Side-chain replacements in a minibinder for a nuclear transport factor 2 family protein

The surface covered by the binder belongs to a nuclear transport factor 2 family protein from a Chloroflexota bacterium. It combines hydrophobic residues on strands and helices with a glycine-rich loop and an acidic C-terminal tail.

Target sequence: MPLPVEDHLAILNLAYRYAQAFDFIQPDDYADCFTPDGVFDARPVGLFEGHDALRAFSAGAGTIGGDTGSRHWMGNPVIEGDGDEASMTTMLMMVNTGAASSTGVTGVYRDKLVKVDGEWKIKHRHLTFEEPPEGYEE

Starting minibinder, 90 residues: GKLDAAVYIFGMDAPKKVRKKVAKKLNKHAKKVAKKPGVTPKDVAKSVAKLAQKFVDELGTSMELAVSVTLKDTGVQFPYLINFAPKADN

In silico complex, binder last:
């Protein structure tokens, strides 16, 4: 059976809470978007498993060197599911708040979501970078 | 004990060869700083950010950095996301 409208809306709100919790550096609220064993897989940048790791990721996202920060702009969500399980694909564009035309990370989120005690949570979020990051391999 | 570090560049408005050169230099610097006794993960990220700012200023570009600092003993990671916005002409 397709997801009810209220589940679609709740999942969209979860995505927006995720973005704001991260962007405004709310580590507890960020981790709470995930199940206790939830995973954010953003390799090669990092793999964050469980609330302790997710909280630390959020807490470490502060500005160094006086940058104004960035914002998650997410769009084109496609949500499919049945019962208490869903998947979502979302386009991501990080936008720097200090420069009107500046963008950072771009990519695609692919999520596995579960409804726990009436609330939707992220079980697994995978970020595919639109262009592989420039890095150095030894 | 010691730290390891890796630097990843996103969204840099520059030719690919330039992006690769900057990434190589930032990574070499990050790994060098991470080897120093008594250095913290935040010290590594701050040092990388200082060097990155010089490249941004010289090239007139913007970028987002991910600096991943790892405790070698435990594998615990300290990720730092650092945004560099374009500057107006001097």
């Amino acid at each position: 059976m397709p997801l009810p409208v209220e589940d679609h809306l709740a999942i969209l709100n979860l995505a927006y809470r995720y973005a704001q919790a991260f962007d405004f550096i709310q580590p507890d609220d960020y981790a709470d978007c995930f199940t206790p064993d939830g995973v954010f897989d953003a390799r090669p940048v990092g793999l964050f498993e469980g609330h302790d790791a997710l909280r630390a990721f959020s807490a470490g996202a502060g500005t160094i060197g006086g940058d104004t920060g960035s914002r998650h702009w997410m769009g084109n969500p496609v949500i499919e599911g049945d019962g208490d399980e869903a998947s979502m694909t979302t386009m991501l564009m990080m936008v720097n708040t200090g420069a009107a035309s500046s963008t950072g990370v771009t990519g695609v989120y692919r999520d596995k979501l579960v409804k726990v005690d009436g609330e939707w949570k992220i079980k697994h979020r995978h970020l595919t970078f639109e262009e592989p990051p420039e890095g150095y391999e030894e | 004990g010691k730290l390891d570090a890796a630097v990843y560049i996103f969204g840099m408005d520059a030719p690919k060869k330039v992006r690769k050169k900057v990434a190589k230099k930032l990574n070499k610097h990050a790994k060098k700083v991470a080897k120093k006794p008594g250095v913290t993960p935040k010290d590594v990220a701050k040092s990388v950010a200082k060097l990155a700012q010089k490249f941004v200023d010289e090239l007139g570009t913007s970028m987002e950095l991910a600096v991943s600092v790892t405790l070698k003993d435990t594998g615990v990671q300290f990720p730092y996301l650092i945004n560099f916005a374009p500057k107006a002409d001097n």

Nothing here is measured, and every binding outcome is inferred from predicted structures. Each mutant is made from, and compared with, the best design so far, called the template. Target residues are labelled as such, and all others are the binder's.

The first mutant is Phe10Tyr/Gln77Met/Leu81Tyr, in strands 1 and 3. The starting design cannot be placed reliably on the target, so the old contacts are unknown. Predicted binding is reduced, and the mutant offers no dependable structure to explain why.

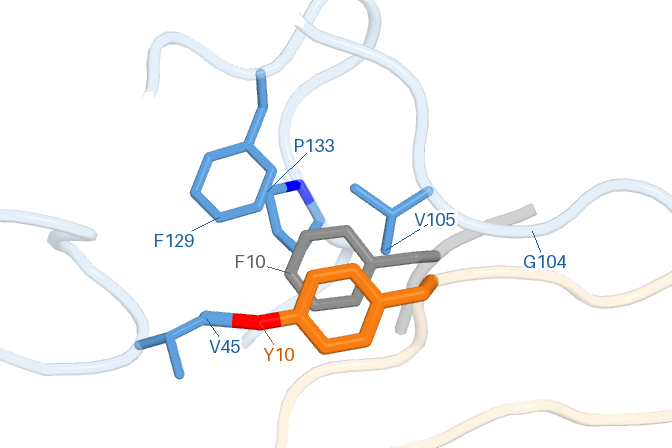
Phe10Tyr, with the old side chain gray, the new one orange, and target residues including Val45, Val105 and Phe129 blue. The close-ups each come from a single predicted structure, whose polar contacts are dashed; the text counts only contacts that most of the models share.

Arg19Ser/Ala66Pro/Leu81Met alters helix 1 and strands 2 and 3, again without known contacts. Predicted binding is unchanged, and the placement stays uncertain.

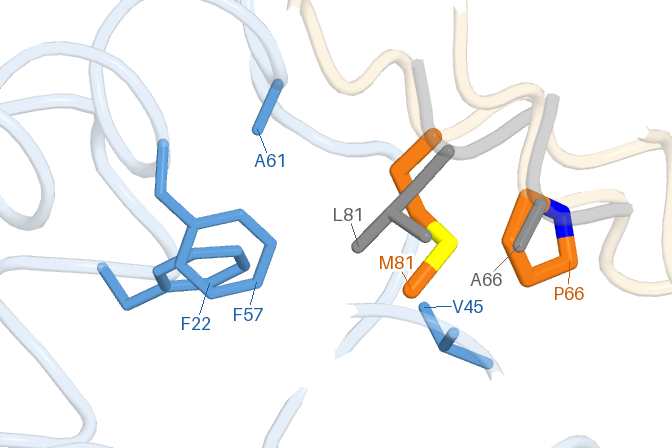
Leu81Met and Ala66Pro with target Phe22, Val45, Phe57 and Ala61.

Tyr8Asp/Phe84Trp puts a charge in strand 1 and a larger ring in strand 3. The predicted effect is negative. Neither version docks convincingly, so contacts cannot explain it.

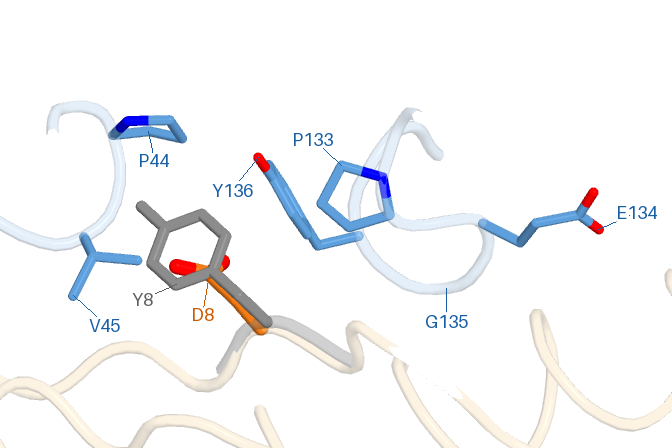
Tyr8Asp with target Pro44, Val45 and Pro133.

Val44Ile/Phe84Leu exchanges hydrophobic residues in helix 2 and strand 3. The mutant comes out level in the prediction, still without a defined position on the target.

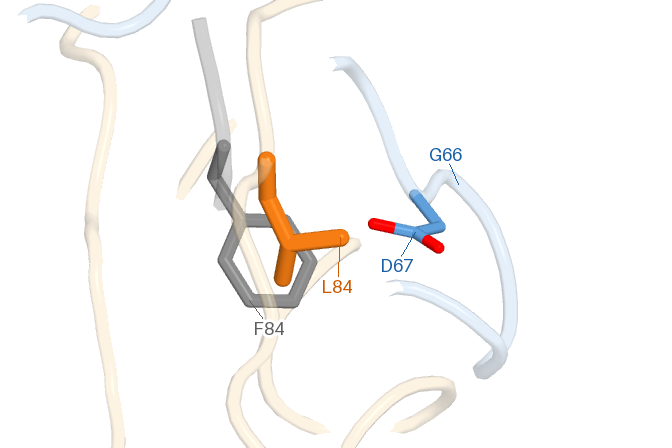
Phe84Leu with target Gly66 and Asp67.

Phe10Val/Lys20Leu/Ala23Ser shrinks a strand 1 side chain and alters helix 1. There is no predicted gain or loss, and the interface remains unresolved.

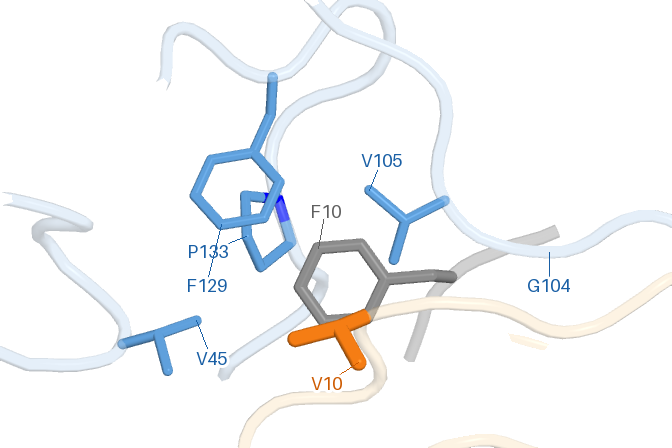
Phe10Val with target Val45, Val105 and Phe129.

Lys24Met removes a helix 1 charge with no known partner. Predicted binding is unchanged. Met24 rests against target Tyr136, but the starting design remains the template.

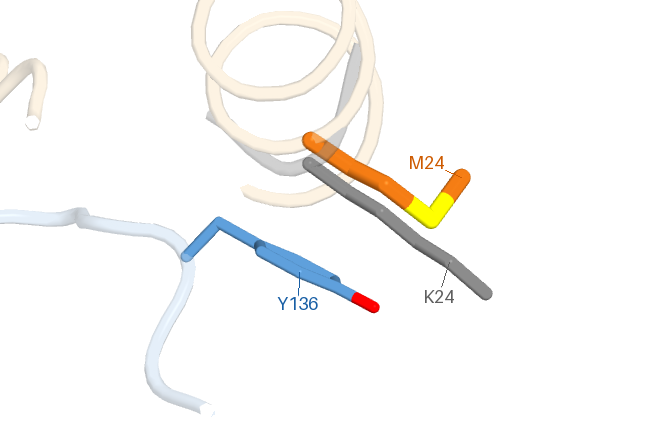
Lys24Met with target Tyr136.

Pro79Ala replaces a strand 3 proline whose contacts are likewise unknown. The predicted gain is large, and this mutant becomes the template. The binder now has a defined position, with Ala79 against target Phe48 and Phe57. Proline restricts the backbone and lacks an amide hydrogen, so alanine probably lets the strand take a better shape while fitting a methyl group against the rings.

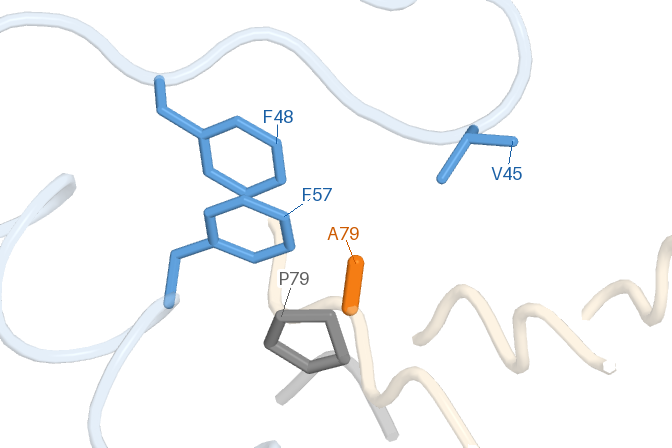
Pro79Ala with target Val45, Phe48 and Phe57.

Tyr8Ile replaces a strand 1 ring that lies on target Pro44, Val45 and Pro133. The modelled interaction gets much weaker. Ile8 keeps those partners and adds target Tyr136, while Tyr80 loses target Ile64. A branched side chain may fit the target's prolines less well than a flat ring, disturbing how the binder sits.

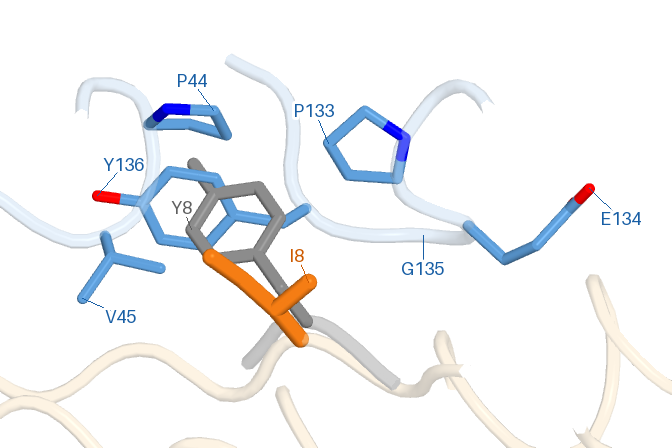
Tyr8Ile with target Pro44, Val45, Pro133 and Tyr136.

Ala23Val/Gln77Pro/Phe84Tyr spans helix 1 and strand 3. Ala23 touches target Glu134 and Gly135, Gln77 hydrogen-bonds to the backbone of target Leu47, and Phe84 grazes target Asn96. Predicted binding is improved, and all three are carried forward. Val23 keeps the same partners, Pro77 meets target Phe48, and Tyr84 covers target Gly66 and Asp67. Among other shifts, Glu64 moves its hydrogen bond from target Val105 to target Asn96, and Arg19 loses its salt bridge to target Glu134. Broader packing may account for the gain, though no replacement is isolated.

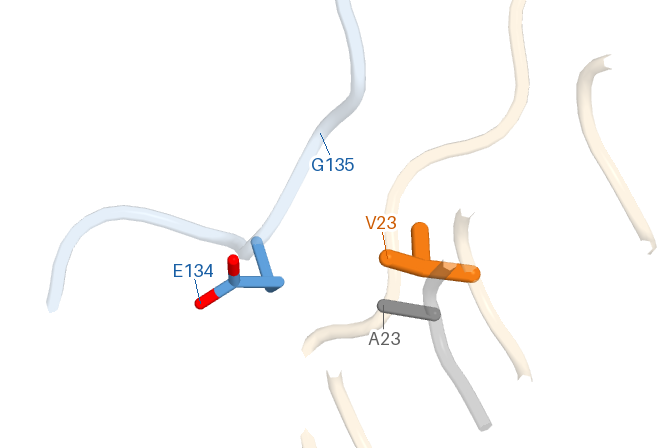
Ala23Val with target Glu134 and Gly135.

In Ile9Leu/Lys42Glu, the old strand 1 isoleucine shares a backbone hydrogen bond with target Glu134, and the helix 2 lysine leans on target Ile64. The mutant comes out ahead in the prediction and becomes the template. Leu9 keeps the backbone bond, Glu42 hydrogen-bonds to target Thr63, and Arg19 regains its salt bridge. These polar contacts may help, but either replacement could be responsible.

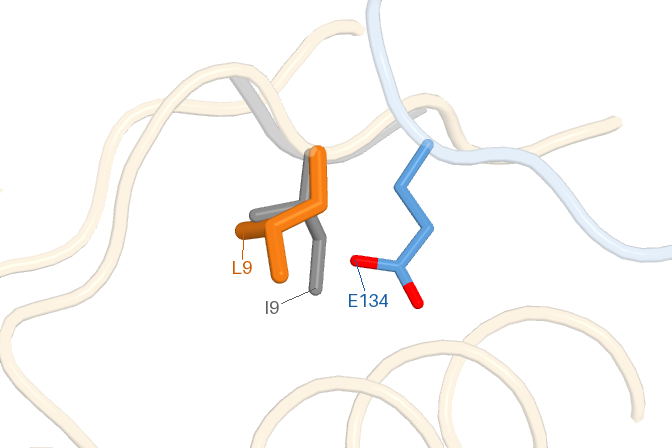
Ile9Leu with target Glu134.

Val7Ala/Leu9Met alters strand 1, where Val7 skims target Glu134 through Tyr136 and Leu9 holds that backbone bond. A large predicted loss follows. Met9 retains the bond and adds packing against target Glu134, but Ala7, Lys24 and Asn27 no longer reach target Tyr136. Changing these side-chain shapes may displace helix 1 from the tail.

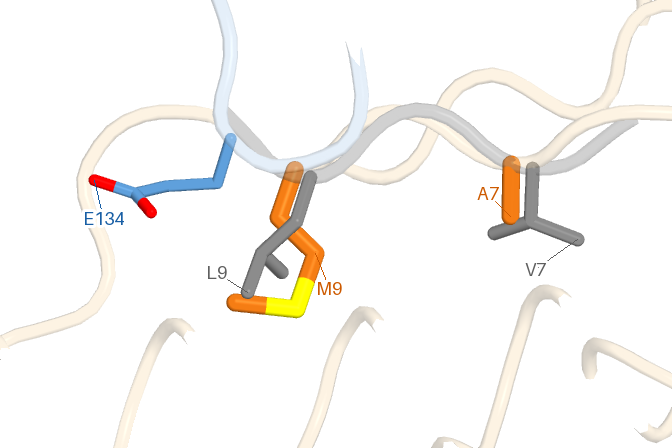
Leu9Met and Val7Ala with target Glu134.

Glu42Asp/Leu81Trp shortens the acid bonded to target Thr63 and enlarges the strand 3 residue touching target Phe22. Predicted binding is sharply reduced. Asp42 keeps contact but loses the hydrogen bond, Trp81 lies on target Val105 instead, and Asn83 loses its backbone bond to target Asp67. The indole may be too bulky for the leucine's place, although the shorter acid could contribute.

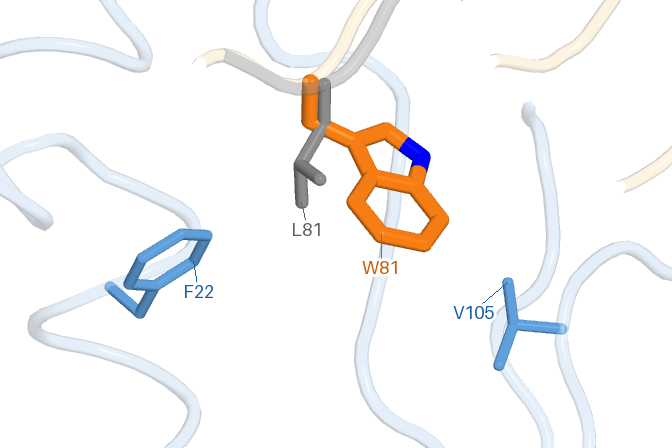
Leu81Trp with target Phe22 and Val105.

Lys20Tyr/Phe78Tyr replaces a helix 1 lysine that just reaches target Glu134 and a strand 3 ring on target Ala56. The modelled interaction gets stronger, and both replacements join the template. Tyr20 lies against target Tyr136, while Tyr78 keeps the old partner. Asn83 gains a backbone bond to target Gly65, and Glu42 loses its hydrogen bond. The new aromatic pairing is a plausible cause, but it is not tested alone.

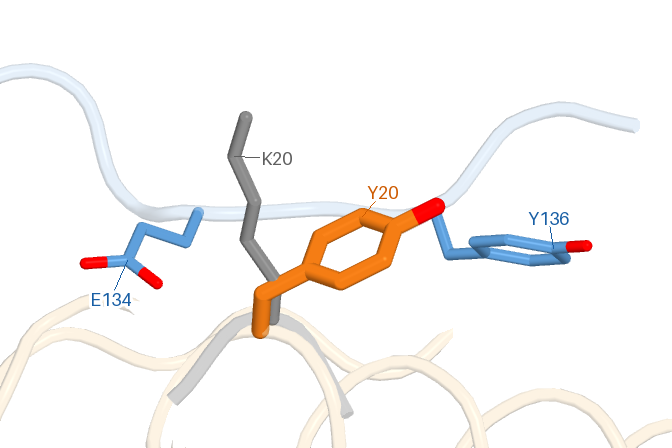
Lys20Tyr with target Glu134 and Tyr136.

In Glu42Asp/Leu81Met/Tyr84Trp, the outgoing glutamate touches target Thr63, the leucine target Phe22 and Phe57, and the tyrosine target Gly66 and Asp67. The predicted effect is neutral, so the template stays. Trp84 covers the same loop residues, while Asp42 and Met81 make only glancing contacts. New packing by Ile82 on target Gly65 and Pro86 on target Ser102 may compensate.

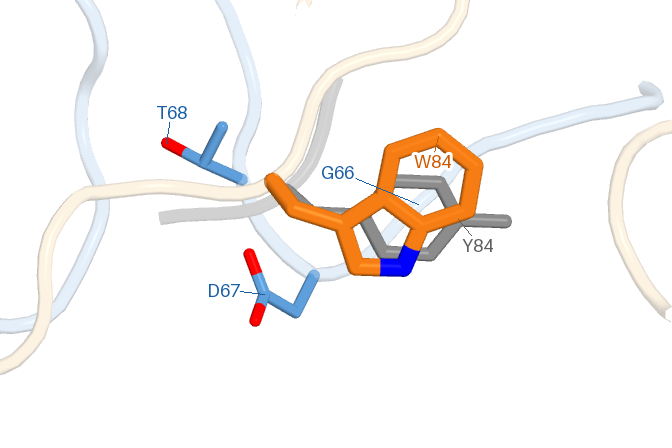
Tyr84Trp with target Gly66, Asp67 and Thr68.

Val7Arg/Glu42Gln/Asn83Gln affects a light contact with the target's tail, packing on target Thr63, and strand 3 backbone bonds to target Gly65, Asp67 and Thr68, respectively. The mutant comes out far behind in the prediction. It can no longer be placed reliably, leaving no contacts from which to assign a cause.

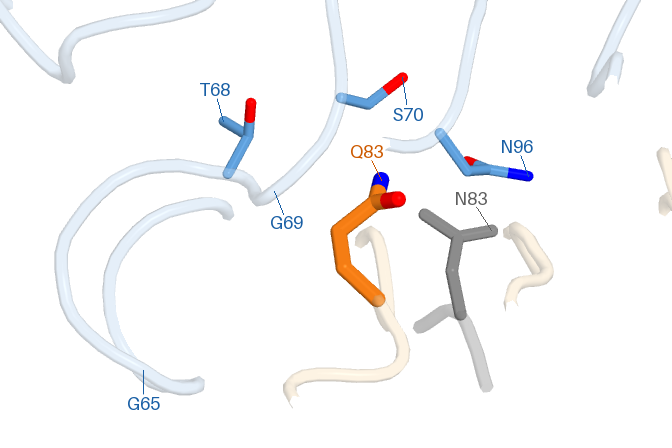
Asn83Gln with target Gly65, Thr68, Ser70 and Asn96.

Leu9Ile/Glu64Ser/Tyr80Phe changes strands 1, 2 and 3. Leu9 bonds to the tail's backbone, Glu64 hydrogen-bonds to target Asn96 and touches target Gly104, and Tyr80 covers target Gly60 and Ile64. The predicted effect is strongly negative. Ile9 and Phe80 keep their partners, but Ser64 only grazes target Gly104. Asn83 loses backbone bonds to target Gly65 and Thr68, and Lys28 leaves target Tyr136. Serine's short reach is one possible cause.

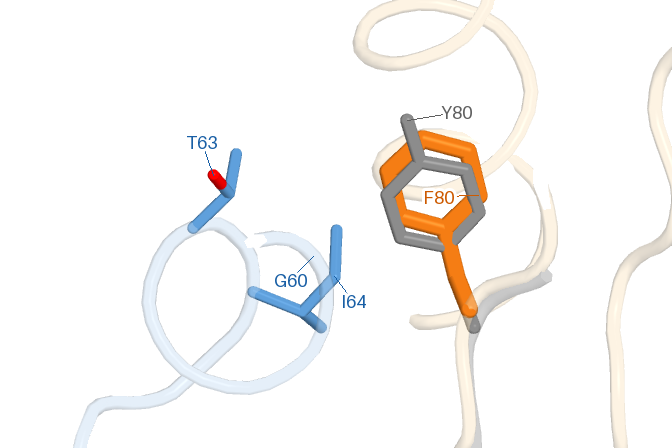
Tyr80Phe with target Gly60, Thr63 and Ile64.

Tyr20Glu/Asn83Ile replaces the ring on target Tyr136 and the asparagine paired with the glycine-rich loop. Predicted binding is greatly reduced. Glu20 makes only faint contact with target Glu134, a like charge. Ile83 meets target Asn96 but loses the backbone bonds, and Tyr84 and Ala85 let go of target Asp67. Both regions probably suffer, and the side chain at 83 seems to influence how its backbone pairs.

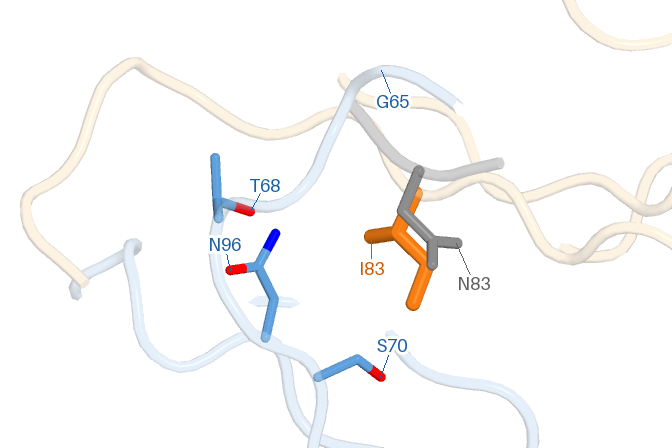
Asn83Ile with target Gly65, Thr68, Ser70 and Asn96.

Tyr8Ser/Lys87Tyr removes the ring on target Pro44, Val45, Pro133 and Gly135, along with a loop lysine salt-bridged to target Asp67. The predicted loss is large. Ser8 retains only target Pro133, and Tyr87 touches target Ala99. The binder shifts, with Tyr20, Lys24 and Asn27 leaving target Tyr136, which suggests that the ring, the salt bridge or both hold it in register.

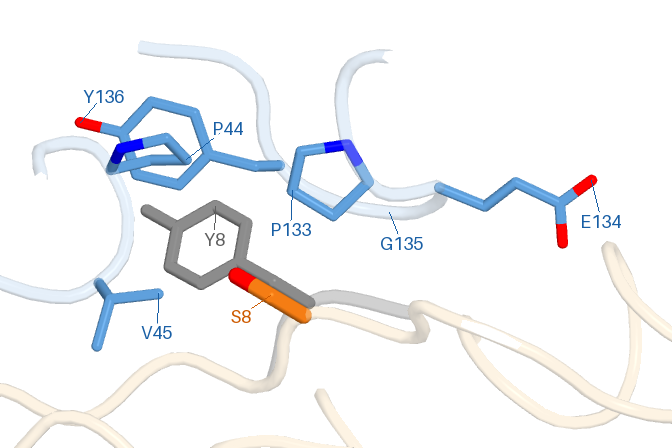
Tyr8Ser with target Pro44, Val45, Pro133 and Gly135.

Ala45Gly/Lys87Gln removes a helix 2 methyl group that brushes target Ile64 and the charge paired with target Asp67. The modelled interaction gets weaker. Neither new residue keeps a consistent target contact, and Asn83 loses backbone bonds to target Gly65 and Asp67. The missing salt bridge or a more flexible helix could loosen the hold on this loop.

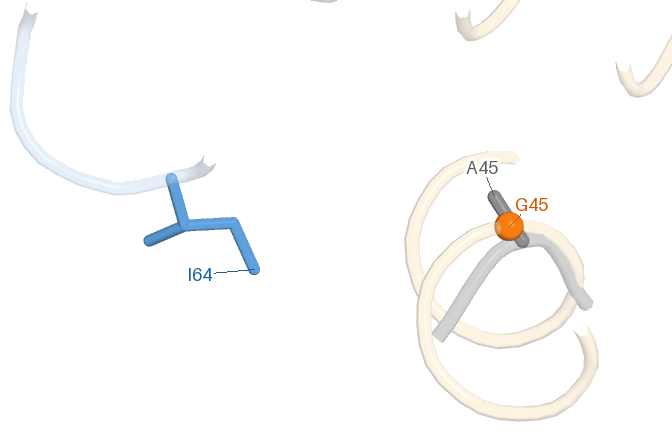
Ala45Gly with target Ile64.

The best design overall is the template established by Lys20Tyr/Phe78Tyr. It carries Ile9Leu/Lys20Tyr/Ala23Val/Lys42Glu/Gln77Pro/Phe78Tyr/Pro79Ala/Phe84Tyr, comes out far ahead of the start in the prediction, and has a confidently modelled interface.

Final sequence: GKLDAAVYLFGMDAPKKVRYKVVKKLNKHAKKVAKKPGVTPEDVAKSVAKLAQKFVDELGTSMELAVSVTLKDTGVPYAYLINYAPKADN

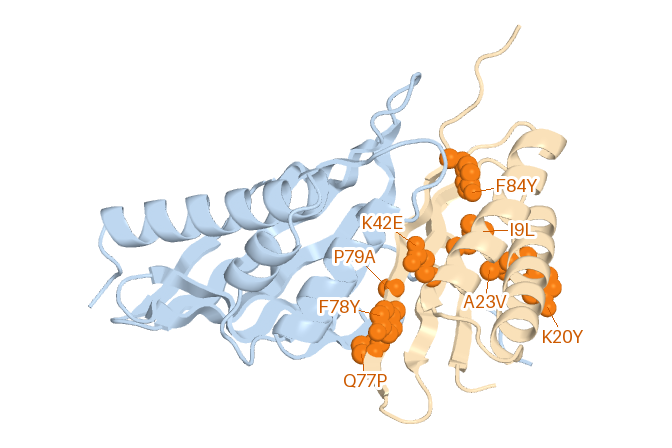
The final complex, with the target pale blue, the binder pale orange and side chains that differ from the start as orange spheres.

The predictions favor a binder whose strand 3 runs from the target's hydrophobic patch to its glycine-rich loop. The clearest preference is alanine over proline at 79, facing target Phe48 and Phe57, although proline is accepted at 77. Position 81 appears to suit leucine or methionine, and mutants with a large ring there fall behind. Along the loop, the favored set is Asn83 for backbone pairing, an aromatic residue at 84, and a positive Lys87 opposite target Asp67, with Glu64 reaching target Asn96.

At the target's tail, the predictions favor Tyr8 against target Pro44, Val45 and Pro133, Leu9 backbone-bonded to target Glu134, and Tyr20 on target Tyr136. They argue against non-aromatic residues at 8, an acid at 20, a short side chain at 64, and replacing Asn83 or Lys87. Of these preferences, only those at 8 and 79 are isolated by single replacements, so the others are less certain.